The surface covered by this antibody Fv lay mainly on two helices of a DUF503 domain-containing protein from Spongiactinospora. One helix, near the N-terminus, mixed charged side chains with small alanines. The other offered proline, leucine and alanine beside acidic residues.

Target sequence: MDDMTARDRAHLKALRSTFSDWRIEIVDGRWQAARRTPPTPRHQEQGVAAVLTCEGPLDLAAALTGQVARTAAARSPDIRLPCATACLEDPPPTAN

Starting Fv: VH: QVQLKQSGAELMKPGASVKISCKATGYTSTFQAIEWVKQRPGHGLEWIGEIFPIYRYPNYNEKFKGKATLTADTSSNTAYMQLSSLTSEDSAVYYCARPPEPRRSSSASDSKTFWGQGTSVTVSS VL: DIQLTQSPASLSASVGETVTITCRASGNVGNSLAWYQQKQGKSPQLLVYNANSLADGVPSRFSGSGSGTQYSLKINSLQPEDFGNYYCQHLRSEPLTFGGGTKLELK

Co-folded model of the target and the binder:
């Protein structure tokens, strides 16, 4: 897609600099972040995502901020953080 | 209602520095950029640069690198622009603005942009 | 740097006329072009973004068109409040340069 604005590129640069543990790209108009190091199985059980897919950069910034908090809470199993995000997380927990 | 309130007019001497503030009130998001624009009489509008307050990451027009320094203080919702080594060519009205942030895939949504009232800087000769 | 050339630099027109202001880019800016209105002594206000999308609250007599390197702002049935200066700005690549402006004077 060749219709990325300069502000989109500036958002990418800022996000990549701030959340360096993630690979951040725009794919087919969607903002994706993928962790460079896969989460541990324990972290996955506690809702730590490997990939985030968002409609825009503000949504992605908020989701990434939330992921930092979730990862920190996963190191302390007594802490449970609410999860609210406008982004899709890969792949959702298996429904029974 | 979002408002951007800029600091007042400045009368400065050549070689001095000046710092202009831009305070956001009302609903705001620190993830949105604050951009700065220069307007001299007869010269139209010039883009100086932008800063993302939450990241504190400035992007500059190369023409203004070394002249302008953009900073932000998220605790007070205030962005700043410092102009150094003032000359008469720096005499202008300076605006801050919060541009719209439309989603790429939802481009049908209207976007609002907010501009400060402008800060006049006059550098005496 | 991409430069924007606006024409005409000034334009006089009567209420009810239709006017067109053009903006030519020195390189392809795609749909990353905006139009602003600035009235005397006031801050600029966004009229059009993404080349042809009206900003919230802008009357439908305004329309933007164009792609690539050639863009136009059209004002149908000109009203007294449309008097002022008009600027295009590209958002393709830094610096986000503005056109030189068009002064619209009401006869």
């Amino acid at each position: 897609m060749d219709d990325m604005t300069a502000r989109d590129r500036a958002h990418l640069k800022a996000l990549r600099s701030t959340f360096s543990d993630w690979r951040i790209e725009i794919v087919d108009g969607r903002w994706q972040a993928a962790r460079r190091t896969p989460p541990t199985p324990r972290h996955q059980e506690q809702g730590v995502a490997a990939v985030l897919t968002c409609e825009g950069p503000l949504d992605l910034a908020a989701a990434l901020t939330g992921q930092v908090a979730r990862t920190a809470a996963a190191r302390s199993p007594d802490i449970r953080l609410p999860c609210a995000t406008a982004c899709l997380e890969d792949p959702p927990p298996t429904a029974n | 209602q979002v408002q951007l309130k800029q600091s007042g007019a400045e009368l400065m001497k050549p070689g001095a520095s000046v710092k202009i503030s831009c305070k956001a009130t009302g609903y705001t998001s620190t993830f949105q950029a604050i951009e700065w624009v220069k307007q001299r009489p007869g010269h139209g509008l010039e883009w100086i640069g932008e800063i993302f307050p939450i990241y504190r990451y400035p992007n500059y027009n190369e023409k203004f690198k070394g002249k302008a320094t953009l900073t932000a203080d998220t605790s007070s919702n205030t962005a700043y622009m410092q102009l150094s080594s003032l000359t008469s060519e720096d005499s202008a009205v300076y605006y801050c603005a919060r541009p719209p942030e439309p989603r790429r895939s939802s481009s049908a949504s209207d976007s609002k942009t907010f501009w400060g009232q402008g800060t006049s800087v006059t550098v005496s000769s | 740097d991409i430069q924007l050339t606006q024409s005409p630099a000034s334009l006089s027109a009567s209420v009810g006329e239709t006017v067109t202001i053009t903006c030519r880019a020195s390189g392809n800016v795609g749909n990353s072009l905006a139009w602003y209105q600035q009235k005397q002594g006031k801050s600029p206000q966004l009229l059009v973004y993404n080349a042809n999308s009206l900003a919230d609250g802008v009357p439908s007599r305004f329309s933007g068109s164009g792609s690539g390197t050639q863009y136009s702002l059209k004002i149908n049935s000109l009203q007294p409040e449309d008097f002022g200066n008009y600027y295009c700005q590209h958002l393709r690549s830094e610096p986000l340069t503005f056109g030189g402006g068009t002064k619209l004077e009401l006869k």

All structures and binding outcomes here were computational predictions, and none was measured. The prefixes H: and L: mark the binder's heavy and light chains, and target residues have no prefix. Numbering runs sequentially along each chain. Each trial was compared with the parent sequence, meaning the best design up to that point. The starting Fv could not be placed reliably on the target.

Trial 1, L:Ser32→Asn in CDR-L1, made no appreciable difference in silico. A small hydroxyl gave way to a larger amide, but neither version had a dependable pose from which to read contacts.

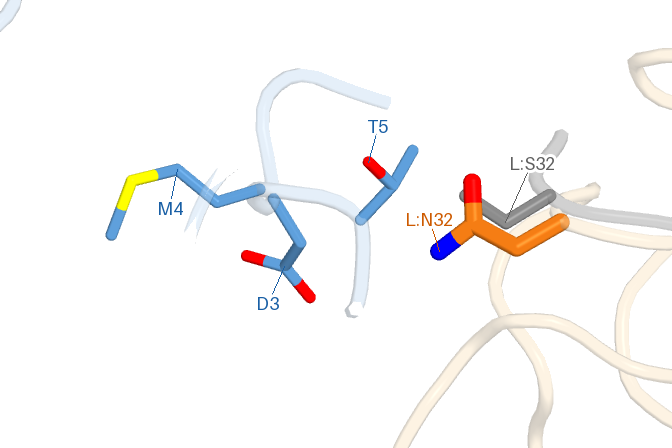
L:Ser32→Asn is shown with the old side chain in gray, the new one in orange, and target Asp3, Met4 and Thr5 in blue. Only one of the repeated predictions is pictured each time, with dashes for its possible hydrogen bonds; only those that persist from model to model count as bonds in the text.

In trial 2, H:Tyr55→Phe in CDR-H2 was computed to be unfavorable. Only the hydroxyl was removed, which suggested that it mattered, although both poses were too uncertain to identify a partner.

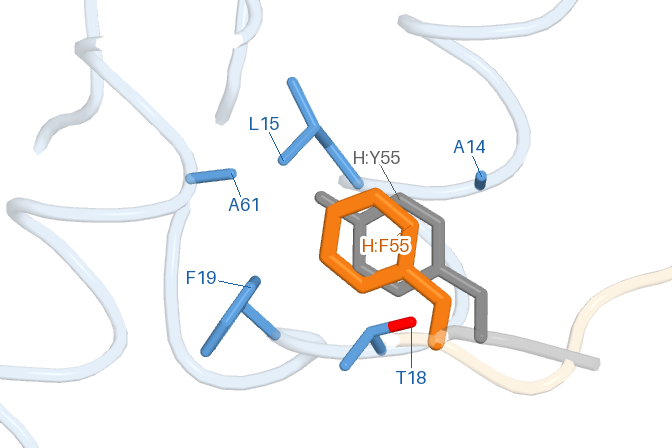
H:Tyr55→Phe is shown with target Ala14, Leu15, Thr18, Phe19 and Ala61.

Trial 3 introduced H:Tyr57→Lys in the same loop and scored about level with the parent sequence. Trading an aromatic ring for a flexible cation left the placement unresolved.

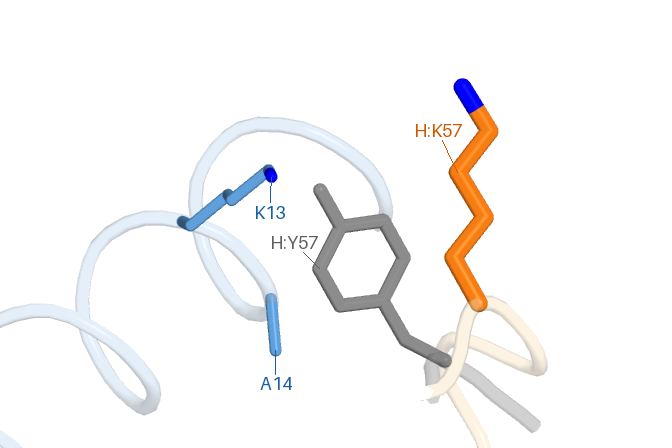
H:Tyr57→Lys appears beside target Lys13 and Ala14.

Trial 4, L:Asn31→Asp in CDR-L1, was computed to be neutral. It added a negative charge with little change of shape, and no trustworthy pose emerged.

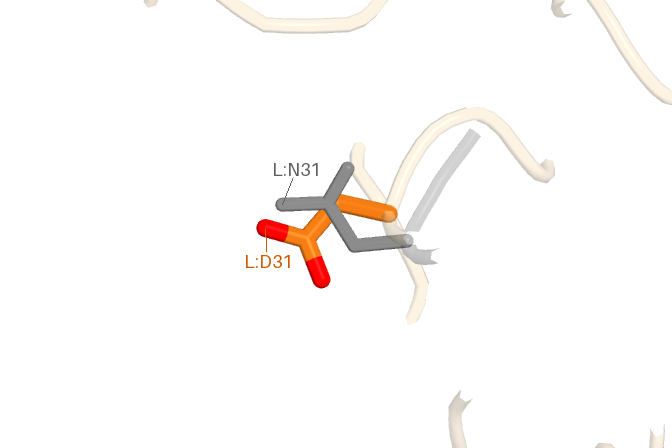
L:Asn31→Asp is shown with the old binder overlaid on the new pose and no target residue near enough to draw.

With H:Phe52→Val in CDR-H2, trial 5 underperformed in silico. Valine's short, branched side chain may have offered too little packing surface in place of the ring, but no reliable contacts were available to confirm this.

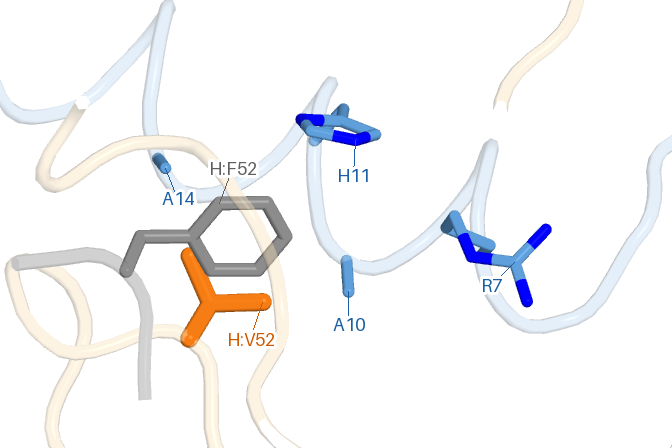
H:Phe52→Val is drawn with target Arg7, Ala10, His11 and Ala14.

In trial 6, H:Ser106→His in CDR-H3 left the score essentially unchanged. The Fv's position was uncertain with either the small serine or the bulkier imidazole.

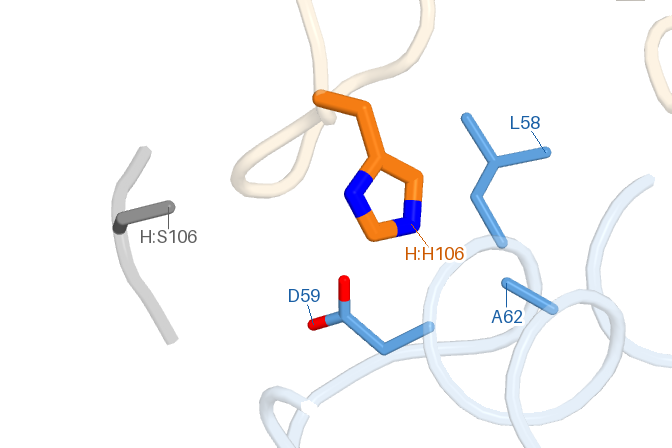
H:Ser106→His appears with target Leu58, Asp59 and Ala62, the old binder overlaid on the new pose.

Trial 7, L:Ser32→Ile in CDR-L1, roughly matched the parent sequence in silico. Whereas serine's contacts could not be assigned, isoleucine rested against Thr5, whose methyl group could suit a hydrophobic neighbor. That contact brought no clear advantage, and serine stayed.

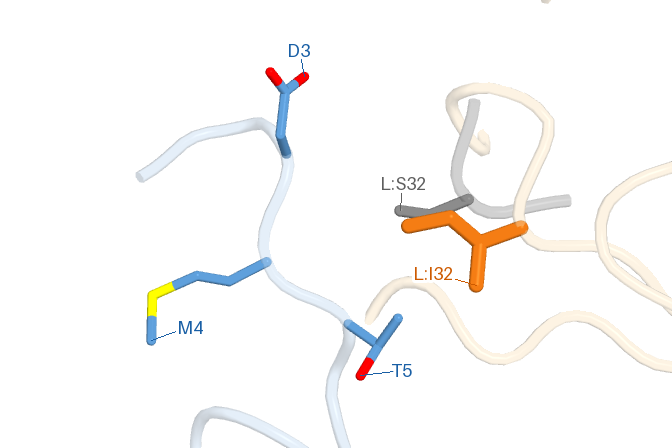
L:Ser32→Ile is shown near target Asp3, Met4 and Thr5.

In trial 8, H:Glu101→Ala in CDR-H3 was neutral by the score. Neither pose was well defined, but the carboxylate appeared dispensable in this background.

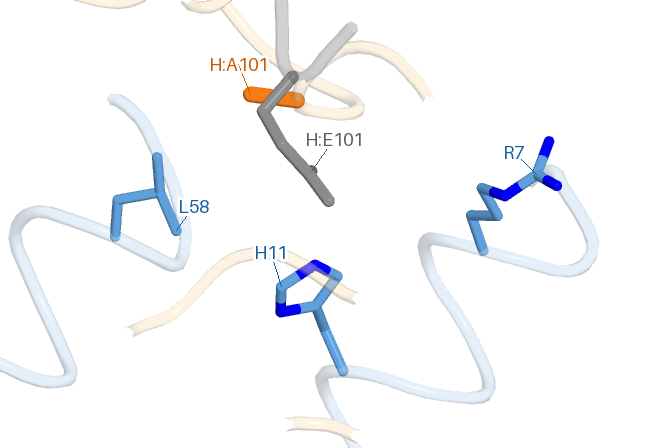
H:Glu101→Ala is drawn with target Arg7, His11 and Leu58.

Trial 9 placed H:Glu101→Met at the same site and was inferior by the score. Alanine had removed the charge without penalty, so methionine's long nonpolar chain was the likelier problem. The poses remained too doubtful to show why.

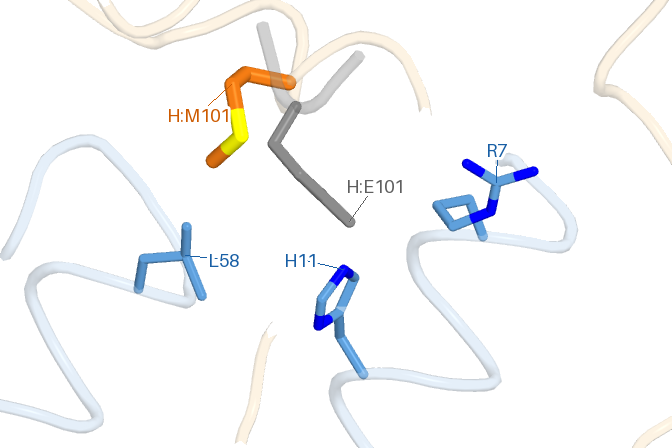
H:Glu101→Met is drawn with target Arg7, His11 and Leu58.

Trial 10, L:Glu94→Tyr in CDR-L3, outperformed the parent sequence in silico. A defined pose replaced the uncertain one, with the tyrosine lying against Ala6 and Ala10. These alanines, one helical turn apart, formed a low nonpolar patch that plausibly suited a ring better than a carboxylate. The edit was carried forward.

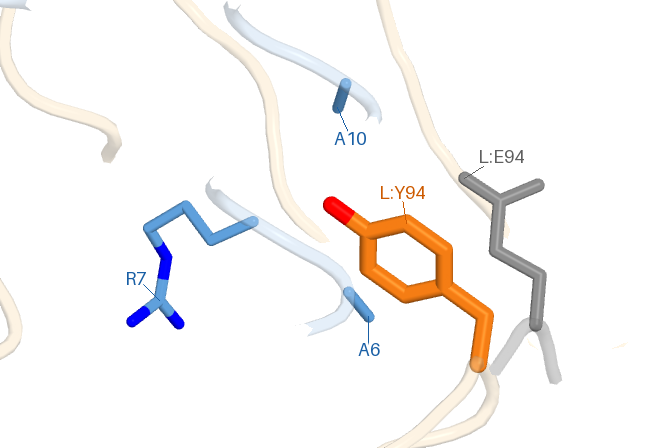
L:Glu94→Tyr appears beside target Ala6, Arg7 and Ala10.

In trial 11, H:Phe52→Tyr in CDR-H2 was computed to make little difference. Phenylalanine had contacted Arg7, Ala10 and His11, and tyrosine kept only the latter two. Elsewhere, H:Phe31 gained packing with Leu15 and Phe19, while H:Arg103 took over the Asp8 salt bridge from H:Arg104, which also left Pro57. Together with the valine result, this suggested a preference for an aromatic ring. Phenylalanine was retained.

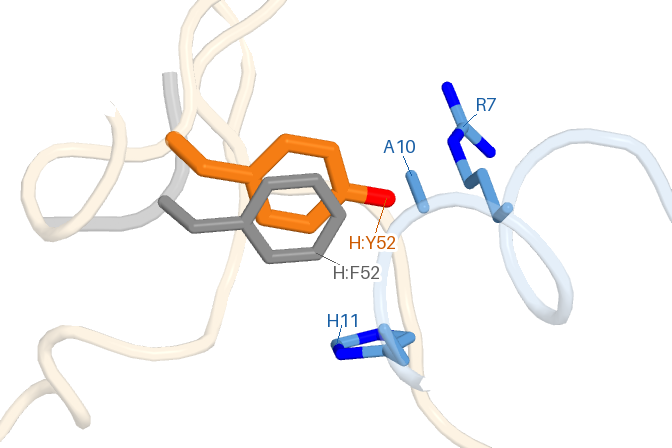
H:Phe52→Tyr is shown with target Arg7, Ala10 and His11.

Trial 12, H:Arg104→Gly in CDR-H3, was far superior by the score. Arginine had formed a salt bridge with Asp8 and leaned on Pro57, whereas glycine only grazed Glu55 and Asp59. New packing appeared between H:Glu50 and Arg7, H:Tyr55 and His11, and H:Glu101 and Pro57, although H:Glu101 lost its hydrogen bond to His11. Glycine's small size and backbone freedom may have let the loop and its neighbors settle more closely, outweighing the lost arginine contacts. The edit joined the parent sequence.

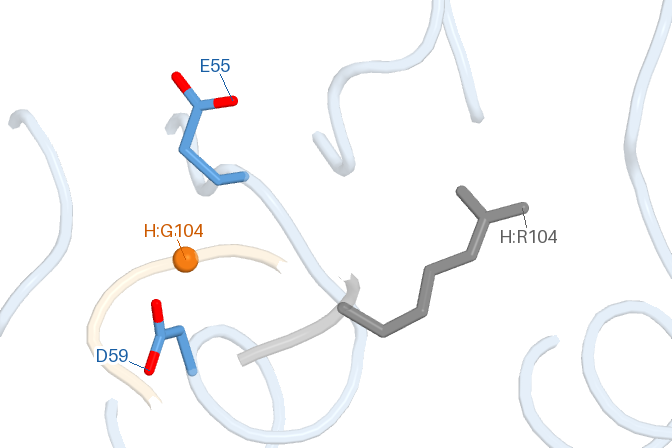
H:Arg104→Gly appears with target Glu55 and Asp59, the old binder overlaid on the new pose.

With L:Asn31→Ser in CDR-L1, trial 13 scored much like the parent sequence. Asparagine had only brushed Met1 and Asp3, and serine made no persistent contact, consistent with a peripheral position. The edit was not kept.

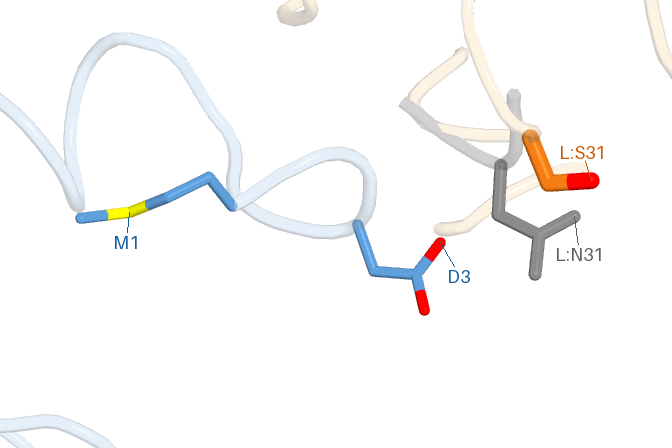
L:Asn31→Ser is shown with target Met1 and Asp3.

In trial 14, H:Thr113→Ser in CDR-H3 was computed to be favorable. Neither residue engaged the target consistently, and H:Tyr57 lost its packing against Lys13, so the contacts did not explain the gain. Removing a methyl group near the loop's base may have acted indirectly on its shape. The edit was carried forward.

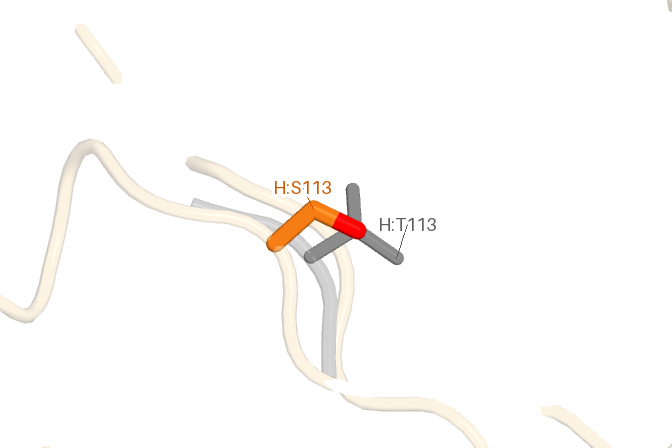
H:Thr113→Ser is shown with no target residue close enough to draw.

Trial 15, H:Arg103→Tyr in CDR-H3, underperformed by a wide margin in silico. In this parent sequence, the arginine formed a salt bridge with Asp8. Tyrosine instead hydrogen-bonded to Asp8 and packed against it, Glu55, Gly56 and Pro57. Broader contact by a neutral ring apparently could not replace a positive charge beside this acidic patch, and arginine stayed.

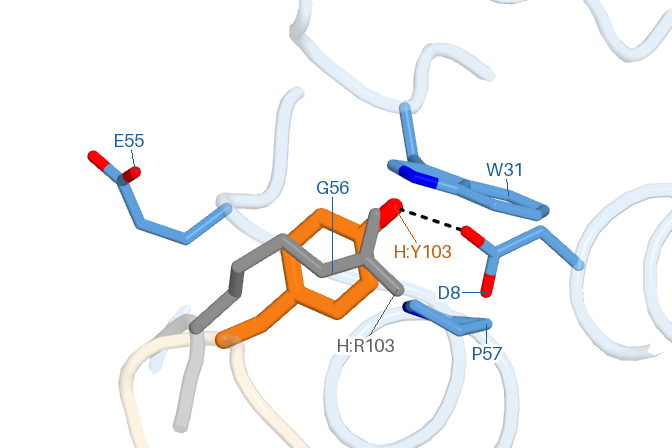
H:Arg103→Tyr is drawn among target Asp8, Trp31, Glu55, Gly56 and Pro57.

In trial 16, H:Glu35→Lys in CDR-H1 was computed to be unfavorable. Glutamate's salt bridge with Arg7 gave way to a marginal lysine contact, and H:Glu50 lost its packing against the same arginine. H:Tyr57 gained packing and a hydrogen bond with Lys13, and H:Ser106 gained a hydrogen bond to Asp59. These probably failed to offset replacing an attractive charge pair with a repulsive one. The edit was dropped.

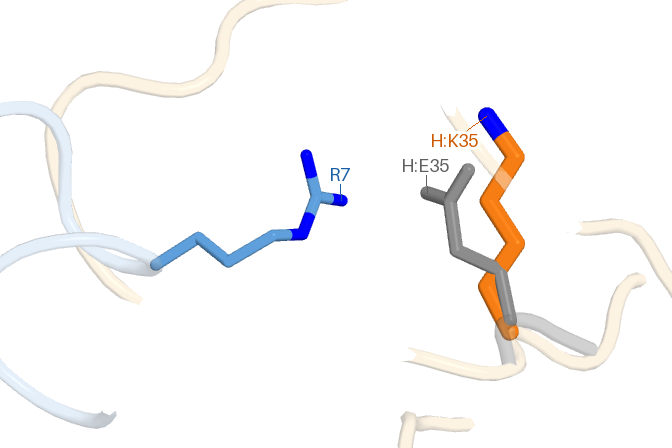
H:Glu35→Lys is shown beside target Arg7.

The best design combined L:Glu94→Tyr, H:Arg104→Gly and H:Thr113→Ser. It far outperformed the starting Fv in silico and had a confidently predicted interface.

Final Fv: VH: QVQLKQSGAELMKPGASVKISCKATGYTSTFQAIEWVKQRPGHGLEWIGEIFPIYRYPNYNEKFKGKATLTADTSSNTAYMQLSSLTSEDSAVYYCARPPEPRGSSSASDSKSFWGQGTSVTVSS VL: DIQLTQSPASLSASVGETVTITCRASGNVGNSLAWYQQKQGKSPQLLVYNANSLADGVPSRFSGSGSGTQYSLKINSLQPEDFGNYYCQHLRSYPLTFGGGTKLELK

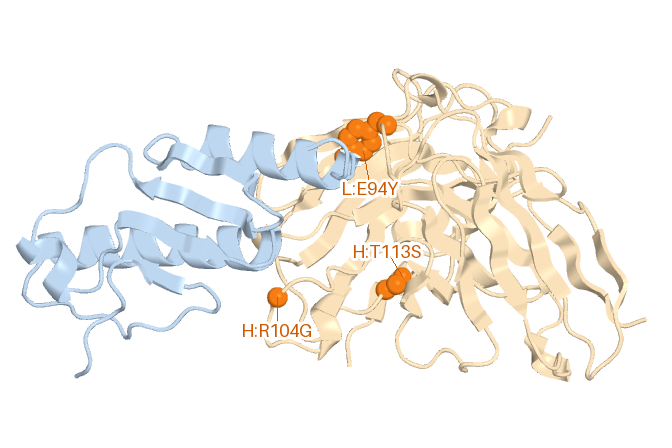
The whole final complex shows the target in pale blue, the binder in pale orange, and side chains that differ from the start as orange spheres.

Taken together, the predictions favored a binder that met the target's adjacent Arg7 and Asp8 with opposite charges. In the final model, acidic H:Glu35 and H:Glu50 formed salt bridges with Arg7, while basic H:Arg103 paired with Asp8. Aromatic rings covered much of the same helix: L:Tyr94 lay on Ala6 and Ala10, H:Phe52 on Arg7, Ala10 and His11, and H:Tyr57 on Ala10 and Ala14. H:Tyr55 contacted Ala14 and hydrogen-bonded to His11, a possible reason why phenylalanine had served less well there. L:Leu91 and L:Arg92, neither of which was varied, held Ala6 through backbone hydrogen bonds.

At the other helix, H:Phe31 covered Ala61 and Ala62, and H:Gln32, H:Glu101 and H:Asp110 gathered around Leu58. Here the predictions favored a small, flexible residue in CDR-H3: the backbone of H:Gly104 hydrogen-bonded to Glu55 in the final model, and that of neighboring H:Ser105 to Asp59. They also preferred H:Ser113 to threonine, for reasons the contacts left open. The changes to avoid, by these predictions, were replacing H:Arg103 with a neutral ring, reversing the charge of H:Glu35, shrinking H:Phe52 to valine, removing the hydroxyl of H:Tyr55, exchanging H:Glu101 for methionine, and restoring a bulky arginine in place of H:Gly104.